# Nanobody swaps against a Rhodocytophaga DUF2004 protein

A tryptophan on a β-strand was the most distinctive residue of this site on the DUF2004 domain-containing protein from Rhodocytophaga. The site's strands also carried two tyrosines, an arginine and several acidic side chains, and a strongly acidic loop added more surface. All structures and binding outcomes described here were computational predictions, not experimental measurements.

Target sequence, possibly a single domain of the protein: MHTYSSRYFGEIDLEKAEEWYESEIEYKGRIVSIDLYIDKPKQTDAATFELVDNFLNNLSEYEISISLALKKDLKEKGFTHSYIQIVKDEIETDEMDELLLNVDKKLKKQDQILSAIYLSRIGLYADKEDETLAIFDYTISEDLTDELLVVSISKDKQIKKIIVES

Starting nanobody (VHH) sequence: QVQLVESGGGLVQAGGSLRLSCAASGYLNRYRIMGWFRQAPGKEREGVAAMILRPDKGLYADSVKGRFTISRDKGKNTVYLQMDSLKPEDTATYYCAATKSFNWESGDHQWGQGTQVTVSS

The predicted pose of the binder on its target:
Amino acid sequence: MHTYSSRYFGEIDLEKAEEWYESEIEYKGRIVSIDLYIDKPKQTDAATFELVDNFLNNLSEYEISISLALKKDLKEKGFTHSYIQIVKDEIETDEMDELLLNVDKKLKKQDQILSAIYLSRIGLYADKEDETLAIFDYTISEDLTDELLVVSISKDKQIKKIIVES
Amino acid sequence: QVQLVESGGGLVQAGGSLRLSCAASGYLNRYRIMGWFRQAPGKEREGVAAMILRPDKGLYADSVKGRFTISRDKGKNTVYLQMDSLKPEDTATYYCAATKSFNWESGDHQWGQGTQVTVSS
């Protein structure tokens, strides 16, 4: 079979596979960008793309797991806490008030900010040698900060780490 | 849209080195690749080196592999091109570029003004 039809990336010519594929999905009312890196495109196969499609088909389950992990990480004053402190300090009060306009005001400020953080990008890696399968980029605003809360998923589909990047 | 400012160009003898810098003003979080193209008079613009910004991975034209190194300083929002073992055929105007696509060669680019690199024999 020379062609694979990806639900997310369209028709793939397996004999002329590229290093990068990109697409978008709508998730929870937002456009989320998706990109896929193929380390060795001449050695790729349909199974590689099937694995990626199957991962993305289960996105909501991974997002639920990530949401729980971020809440725990915040309580433990991990990188989720660090991210919230950084964006509180960097974003002007009136701009932050606008970002939090529709959040539950009964929550503590840090929990209001956490609830306003959203998924902006998923990066996928089809490199059989790399332990990372996916990275999920979260932000409070793509327009007001370069800081990202980044969650890595390993090839065994476990949350590998939570970090702050820019 | 980001604005890109190159620096570090100049005149150097063959075998020498130069380091180009490209500073970005504005937010890079929507950009995927940042790097350099070059154009000599009468020739087509060509890609030289590019940095996939996350996870920082360098891509190089065959003509510069092993001689040029691209790197990034996240703290200064700056990408560098270290050019070693320069040859007269490297003489060109070097343009910094950034794109929101992983398609470096045909993506929609923001462009810097360019910096001249001249390599004399």
């Amino acid at each position: 079979m020379h062609t694979y039809s990806s639900r997310y990336f369209g028709e793939i010519d397996l004999e002329k596979a590229e290093e990068w594929y990109e697409s978008e999905i709508e998730y929870k009312g937002r456009i989320v960008s998706i990109d896929l890196y193929i380390d060795k495109p001449k050695q790729t196969d349909a199974a590689t793309f099937e694995l990626v499609d199957n991962f993305l088909n289960n996105l909501s389950e991974y997002e639920i797991s990530i949401s729980l992990a971020l809440k725990k990480d915040l309580k433990e004053k991990g990188f989720t806490h660090s991210y919230i402190q950084i964006v509180k300090d960097e974003i002007e009060t009136d701009e932050m008030d606008e970002l939090l306009l529709n959040v539950d005001k009964k929550l503590k400020k840090q929990d209001q900010i956490l609830s306003a953080i959203y998924l902006s990008r998923i990066g996928l890696y089809a490199d059989k040698e790399d332990e990372t399968l996916a990275i999920f980029d979260y932000t409070i605003s793509e327009d007001l900060t370069d800081e990202l809360l980044v969650v890595s998923i390993s090839k065994d589909k476990q949350i590998k780490k939570i970090i702050v990047e820019s | 849209q980001v604005q890109l400012v190159e620096s570090g160009g100049g005149l150097v003898q063959a075998g020498g080195s130069l380091r180009l810098s490209c500073a970005a003003s504005g937010y890079l979080n929507r950009y995927r690749i940042m790097g350099w193209f070059r154009q000599a008079p009468g020739k087509e613009r060509e890609g030289v080196a590019a940095m996939i910004l996350r996870p920082d991975k360098g891509l190089y034209a065959d003509s510069v592999k092993g001689r040029f190194t691209i790197s990034r300083d996240k703290g200064k929002n700056t990408v560098y091109l270290q050019m070693d073992s320069l040859k007269p055929e490297d003489t060109a105007t070097y343009y910094c570029a950034a794109t929101k696509s992983f398609n470096w060669e045909s993506g929609d680019h923001q462009w810097g003004q360019g910096t001249q690199v001249t390599v004399s024999s």

Residues were numbered sequentially along each chain, not by an antibody scheme. In the starting complex, the binder's CDR1 ran along the target's acidic loop from E142 to D146. CDR2 lay against the strands at target W20, Y37 and D137, and CDR3 reached target W20, E22 and D35. Each mutant was made from the running best, initially the starting design, and compared with it.

1. I52F, in CDR2, was inferior by the score and was not kept. The isoleucine had rested against target W20, whereas the phenylalanine mutant could not be placed on the target with confidence. An aromatic ring may have been too bulky for that space, though there were no reliable new contacts to confirm it.

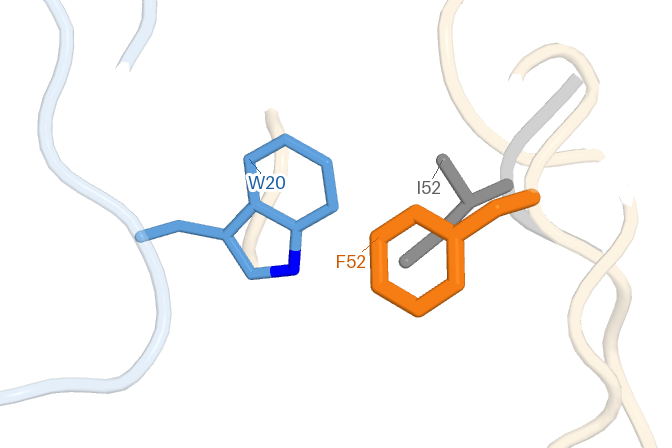
I52F beside target W20, with the old side chain in gray, the new one in orange and the target in blue. Here and below, any dashes link polar atoms that lie close in one sampled model; some don't hold up in repeat predictions, and the text doesn't count them.

2. N29Q in CDR1 and P55W in CDR2 together gave a mutant superior by the score, which became the running best. Binder N29 had hydrogen-bonded to the backbone of target E142 and T145. The longer glutamine bonded to target T139 and the backbone of S141 and T145, and fitted against T139, E142 and L148. Binder P55 had only grazed target Y125, but the tryptophan covered Y37, G123, L124, Y125 and I135 and hydrogen-bonded to D35. A broad ring with an NH donor plausibly suited this largely hydrophobic patch with its acidic edge. Elsewhere, binder R54 traded a salt bridge with target E165 for one with D35. This mutant alone could not divide the credit between the swaps.

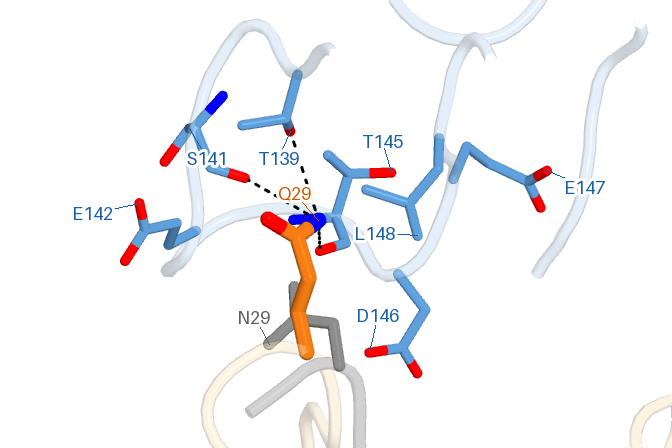
N29Q with target T139, S141, E142 and the stretch from T145 to L148.

3. With I52L in CDR2, the design was far inferior by the score, so isoleucine stayed. Binder I52 by now touched both W20 and Y37 of the target, and the leucine version had no dependable predicted placement. Because the two side chains are alike in size and hydrophobicity, shape was the likelier issue: leucine, like phenylalanine, lacks isoleucine's branch at the β-carbon.

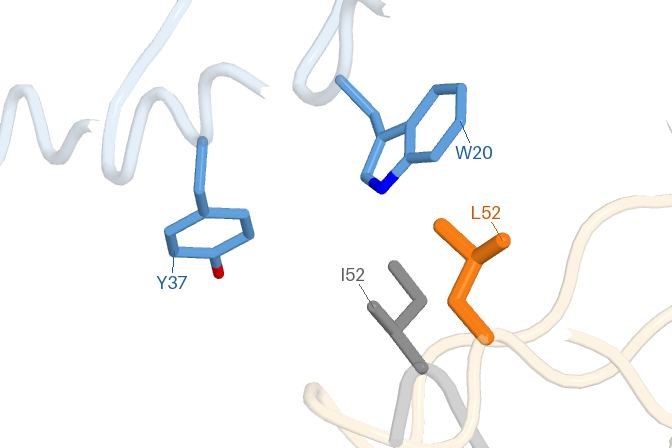
I52L with target W20 and Y37.

4. The CDR1 swap Y27K proved inferior by the score and was dropped. The tyrosine had lain along target D143 to D146 and hydrogen-bonded to the backbone of L144. Lysine made only glancing contact with that stretch and with target E90, and binder R30 lost a salt bridge to target E142. Even on an acidic loop, a flexible positive side chain apparently could not replace the ring's broad contact.

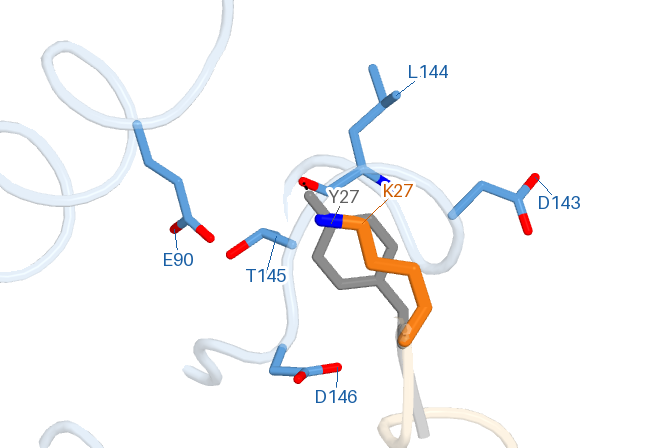
Y27K with target E90 and the loop from D143 to D146.

5. L28Q, also in CDR1, was far inferior by the score and was not carried forward. The backbone hydrogen bond from this position to target D146 survived, and glutamine added contact with the same residue. Its neighbours rearranged, however: binder Y27 came away from target L144, and binder Q29 lost its bonds to target R121 and T139, while binder R30 took up a bond to T139. The leucine may have helped hold CDR1 in shape.

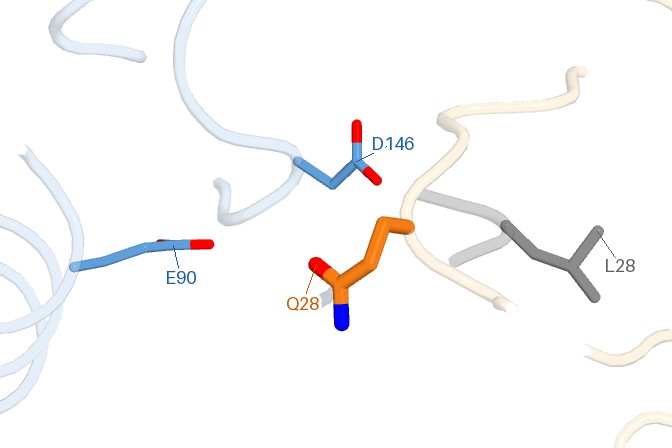
L28Q near target E90 and D146, with the old binder laid onto the new pose.

6. Combining L28Q in CDR1 with F102G in CDR3 produced a mutant far inferior by the score, and neither swap was kept. Binder L28 had bonded through its backbone to target D146, and binder F102 had leaned on target W20, E22 and D35. The model found no convincing arrangement for the mutant. Glycine removed the ring and may have loosened CDR3, but L28Q had already fared badly alone, so the cost of F102G remained uncertain.

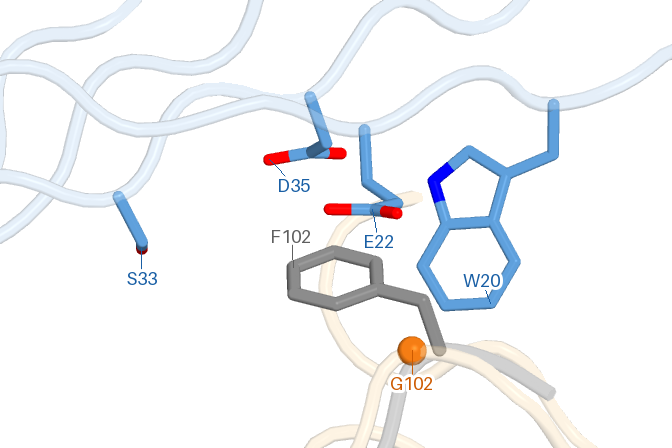
F102G near target W20, E22, S33 and D35, with the mutant laid onto the earlier design's pose.

7. I33L, in CDR1, was superior by the score and joined the running best. Both the old and the new side chain sat against target W20, and no contact changed elsewhere. The contacts therefore did not explain the gain, although a subtly better fit was possible.

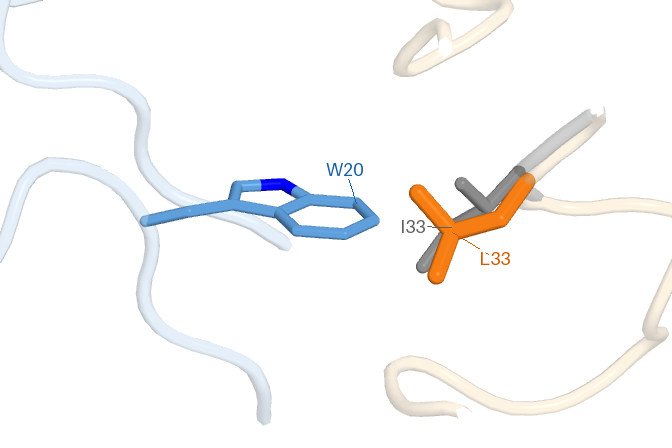
I33L beside target W20.

8. The adjacent CDR1 swap R32L came out superior by the score and was carried forward. Arginine had hydrogen-bonded to target S33 but stood close to the like charge of target R121. Leucine instead made nonpolar contact with target W20 and S33. Binder L59 also reached W20 and binder K100 formed a salt bridge with target E24, while binder F102 left W20 and binder K57 lost a salt bridge to target D39. Relief of repulsion and a snug fit against the tryptophan probably both helped.

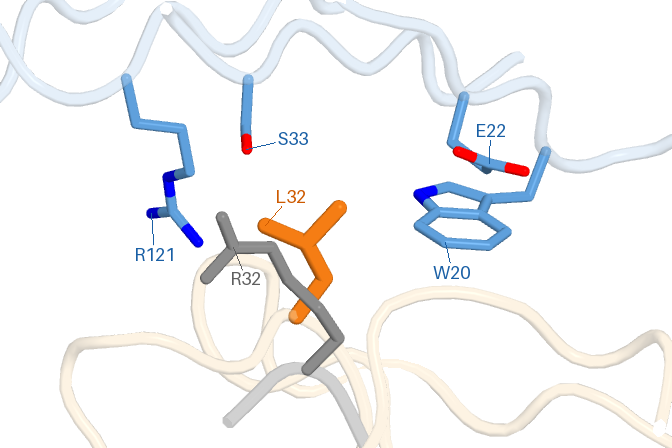
R32L with target W20, E22, S33 and R121.

9. Q29F, in CDR1, was far inferior by the score, leaving the running best unchanged. The glutamine had hydrogen-bonded to target T139 and the backbone of T145 and E147. Phenylalanine, whose side chain cannot make those bonds, lay against target D146, L148 and S166. The binder shifted, and its Y27 lost contact with target D143 to T145. The amide seemed to have been holding CDR1 in register with the loop.

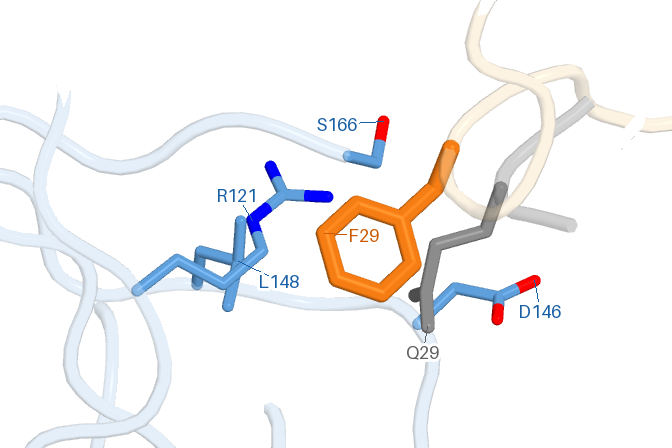
Q29F near target R121, D146, L148 and S166, with the old binder laid onto the new pose.

10. At the same position, Q29E was far inferior by the score and was discarded. Glutamate lost glutamine's bonds to target T139 and the loop, settling against target D146, L148, E165 and S166. The binder again moved and its Y27 slipped from target D143 to T145. Glutamate has nearly glutamine's shape, so the likely causes were the missing hydrogen-bond donor and a negative charge beside D146.

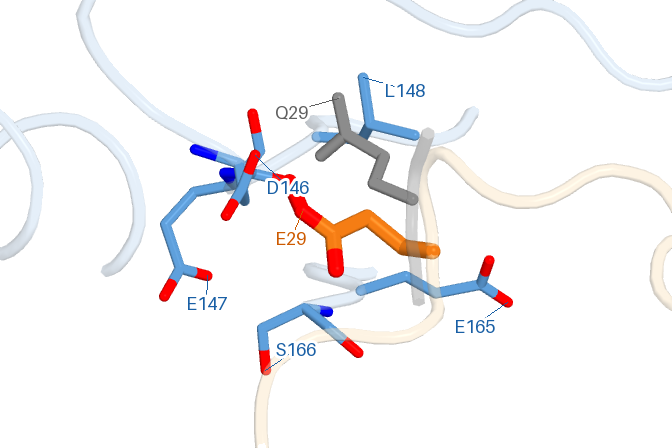
Q29E near target D146, E147, L148, E165 and S166, with the old binder laid onto the new pose.

11. W55P, a return to the starting CDR2 residue, left the design far inferior by the score, and tryptophan was retained. Proline touched only target Y125, giving up Y37, G123, L124, I135 and the hydrogen bond to D35. New contacts from binder R54 evidently did not compensate. This single reversal showed that W55 mattered to predicted binding in its own right, without settling how much N29Q had added.

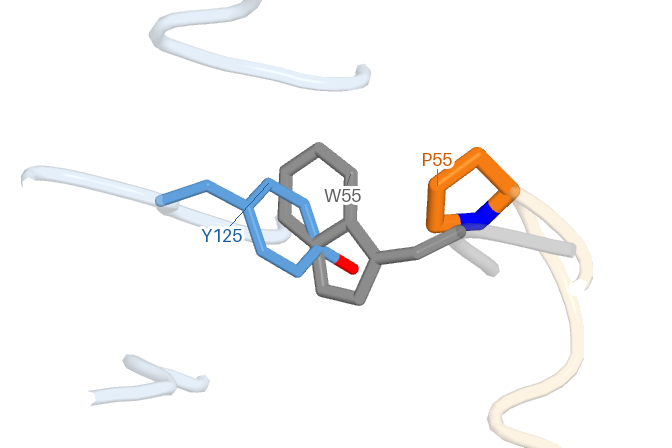
W55P near target Y125, with the old binder laid onto the new pose.

12. The mutant carrying I52E in CDR2 and S101D in CDR3 was far inferior by the score and was set aside. Binder I52 had contacted target W20 and Y37, while binder S101 had scarcely reached target E22. No trustworthy complex emerged after the swaps. A charge against the aromatic pair could have been costly, as could an aspartate near E22, and the two effects were not separated.

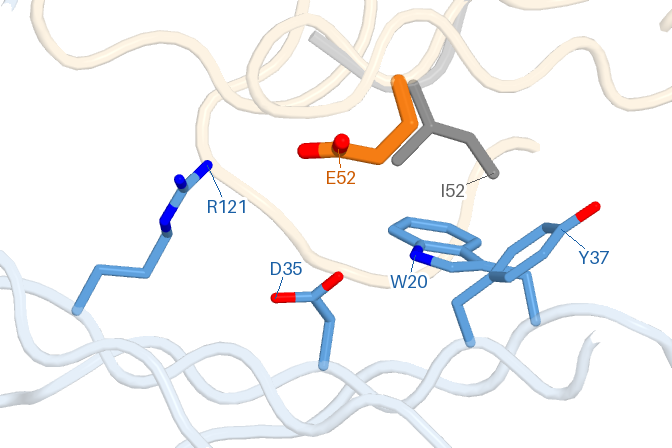
I52E near target W20, D35, Y37 and R121, with the mutant laid onto the earlier design's pose.

13. R30H, in CDR1, was far inferior by the score, so arginine remained. It had formed salt bridges with target E142 and D143. Histidine, shorter and mostly uncharged, still touched E142 and bonded to target R121 and the backbone of T145, but made neither bridge. Binder Q29 also moved from target T139 toward S166. The loss of charge pairing probably let CDR1 slide.

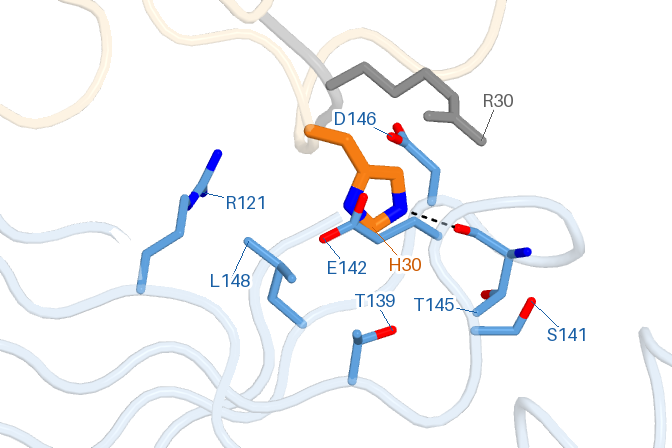
R30H near target R121, T139, E142, T145 and D146, with the old binder laid onto the new pose.

14. By the score, R30W at that position was far inferior to the running best and did not replace it. Tryptophan spread over target R121, E142, D146 and L148 and hydrogen-bonded to D146, but the arginine's salt bridges were gone. The binder was displaced, taking its Y27 off target D143 to T145. Added surface appeared to be no substitute for a well-placed positive charge.

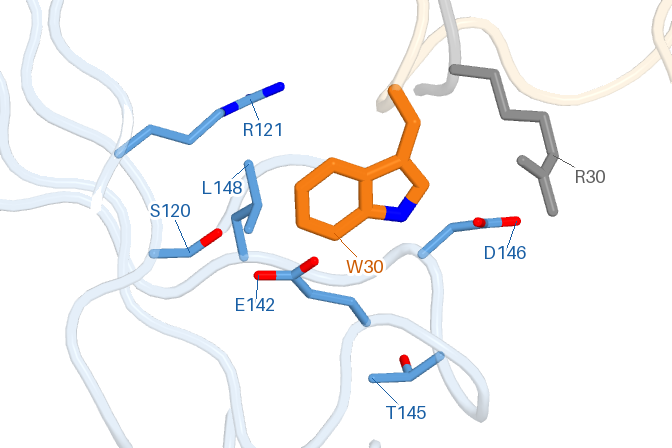
R30W near target R121, E142, D146 and L148, with the old binder laid onto the new pose.

15. The CDR3 charge reversal K100E was far inferior by the score and was not adopted. Lysine had paired with target E24, whereas glutamate found no lasting partner on the target. The effect extended to CDR1, where binder Y27 lost contact with target D143 to T145. Turning an attraction into a possible repulsion may have altered how the whole binder sat.

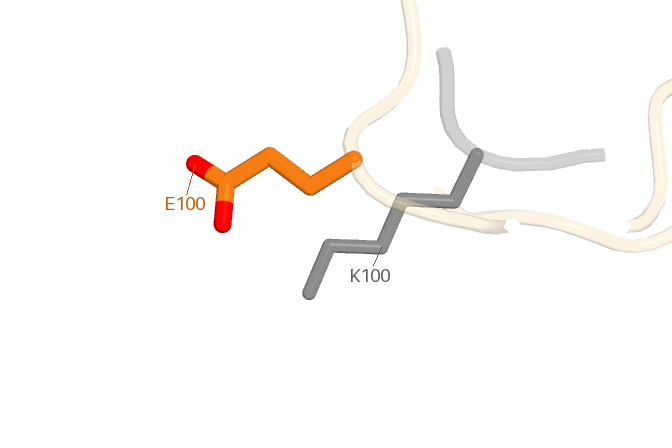
K100E, with the old binder laid onto the new pose and no target residue near enough to be drawn.

16. L32F, in CDR1, yielded a mutant far inferior by the score, and leucine was kept. Leucine had touched target W20 and S33, but phenylalanine touched only S33. Binder F102 gained contact with target W20 and E22, while binder K100 lost its salt bridge to target E24. Being uncharged and hydrophobic was apparently not enough here, and the ring was probably too large to sit as leucine had.

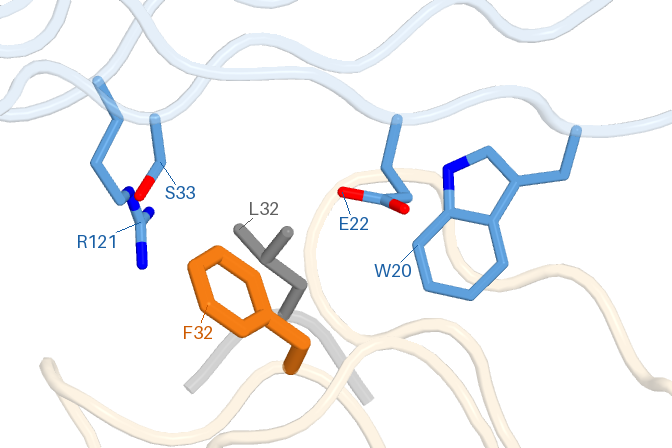
L32F with target W20, E22, S33 and R121.

The best design overall was mutant 8, which carried N29Q, R32L, I33L and P55W. It was far superior to the start by the score, and its interface was predicted with confidence.

Final sequence: QVQLVESGGGLVQAGGSLRLSCAASGYLQRYLLMGWFRQAPGKEREGVAAMILRWDKGLYADSVKGRFTISRDKGKNTVYLQMDSLKPEDTATYYCAATKSFNWESGDHQWGQGTQVTVSS

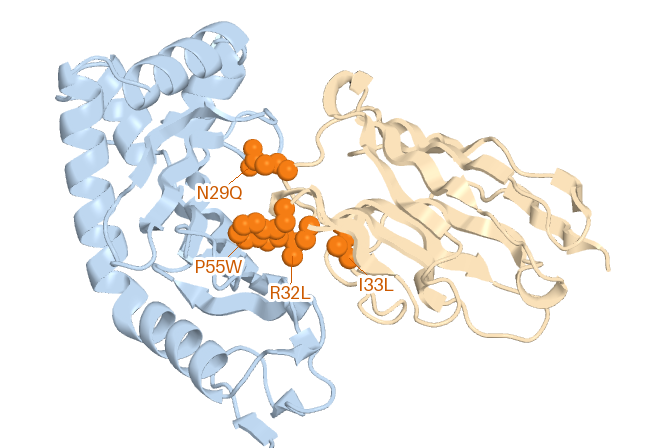
The whole final complex, with the target in pale blue, the binder in pale orange and the side chains that differ from the start as orange spheres.

On the target's strands, the predictions favored hydrophobic side chains of particular shapes. Binder W55 covered the patch from target Y37 to Y125 and I135 while bonding to D35, and binder L32, L33 and I52 gathered around target W20. Along the acidic loop, they favored a tyrosine ring at binder position 27, leucine at 28, a hydrogen-bond-donating amide at 29 and arginine at 30 to pair with target E142 and D143. In CDR3, they favored lysine at binder position 100, opposite target E24.

The binder changes to avoid, according to the predictions, were acids at 29 or 100, phenylalanine at 29, 32 or 52, arginine at 32 near target R121, and loss of the ring at 27 or 55 or of the charge at 30. Even the choice between isomers depended on position, with leucine preferred at 33 and isoleucine at 52.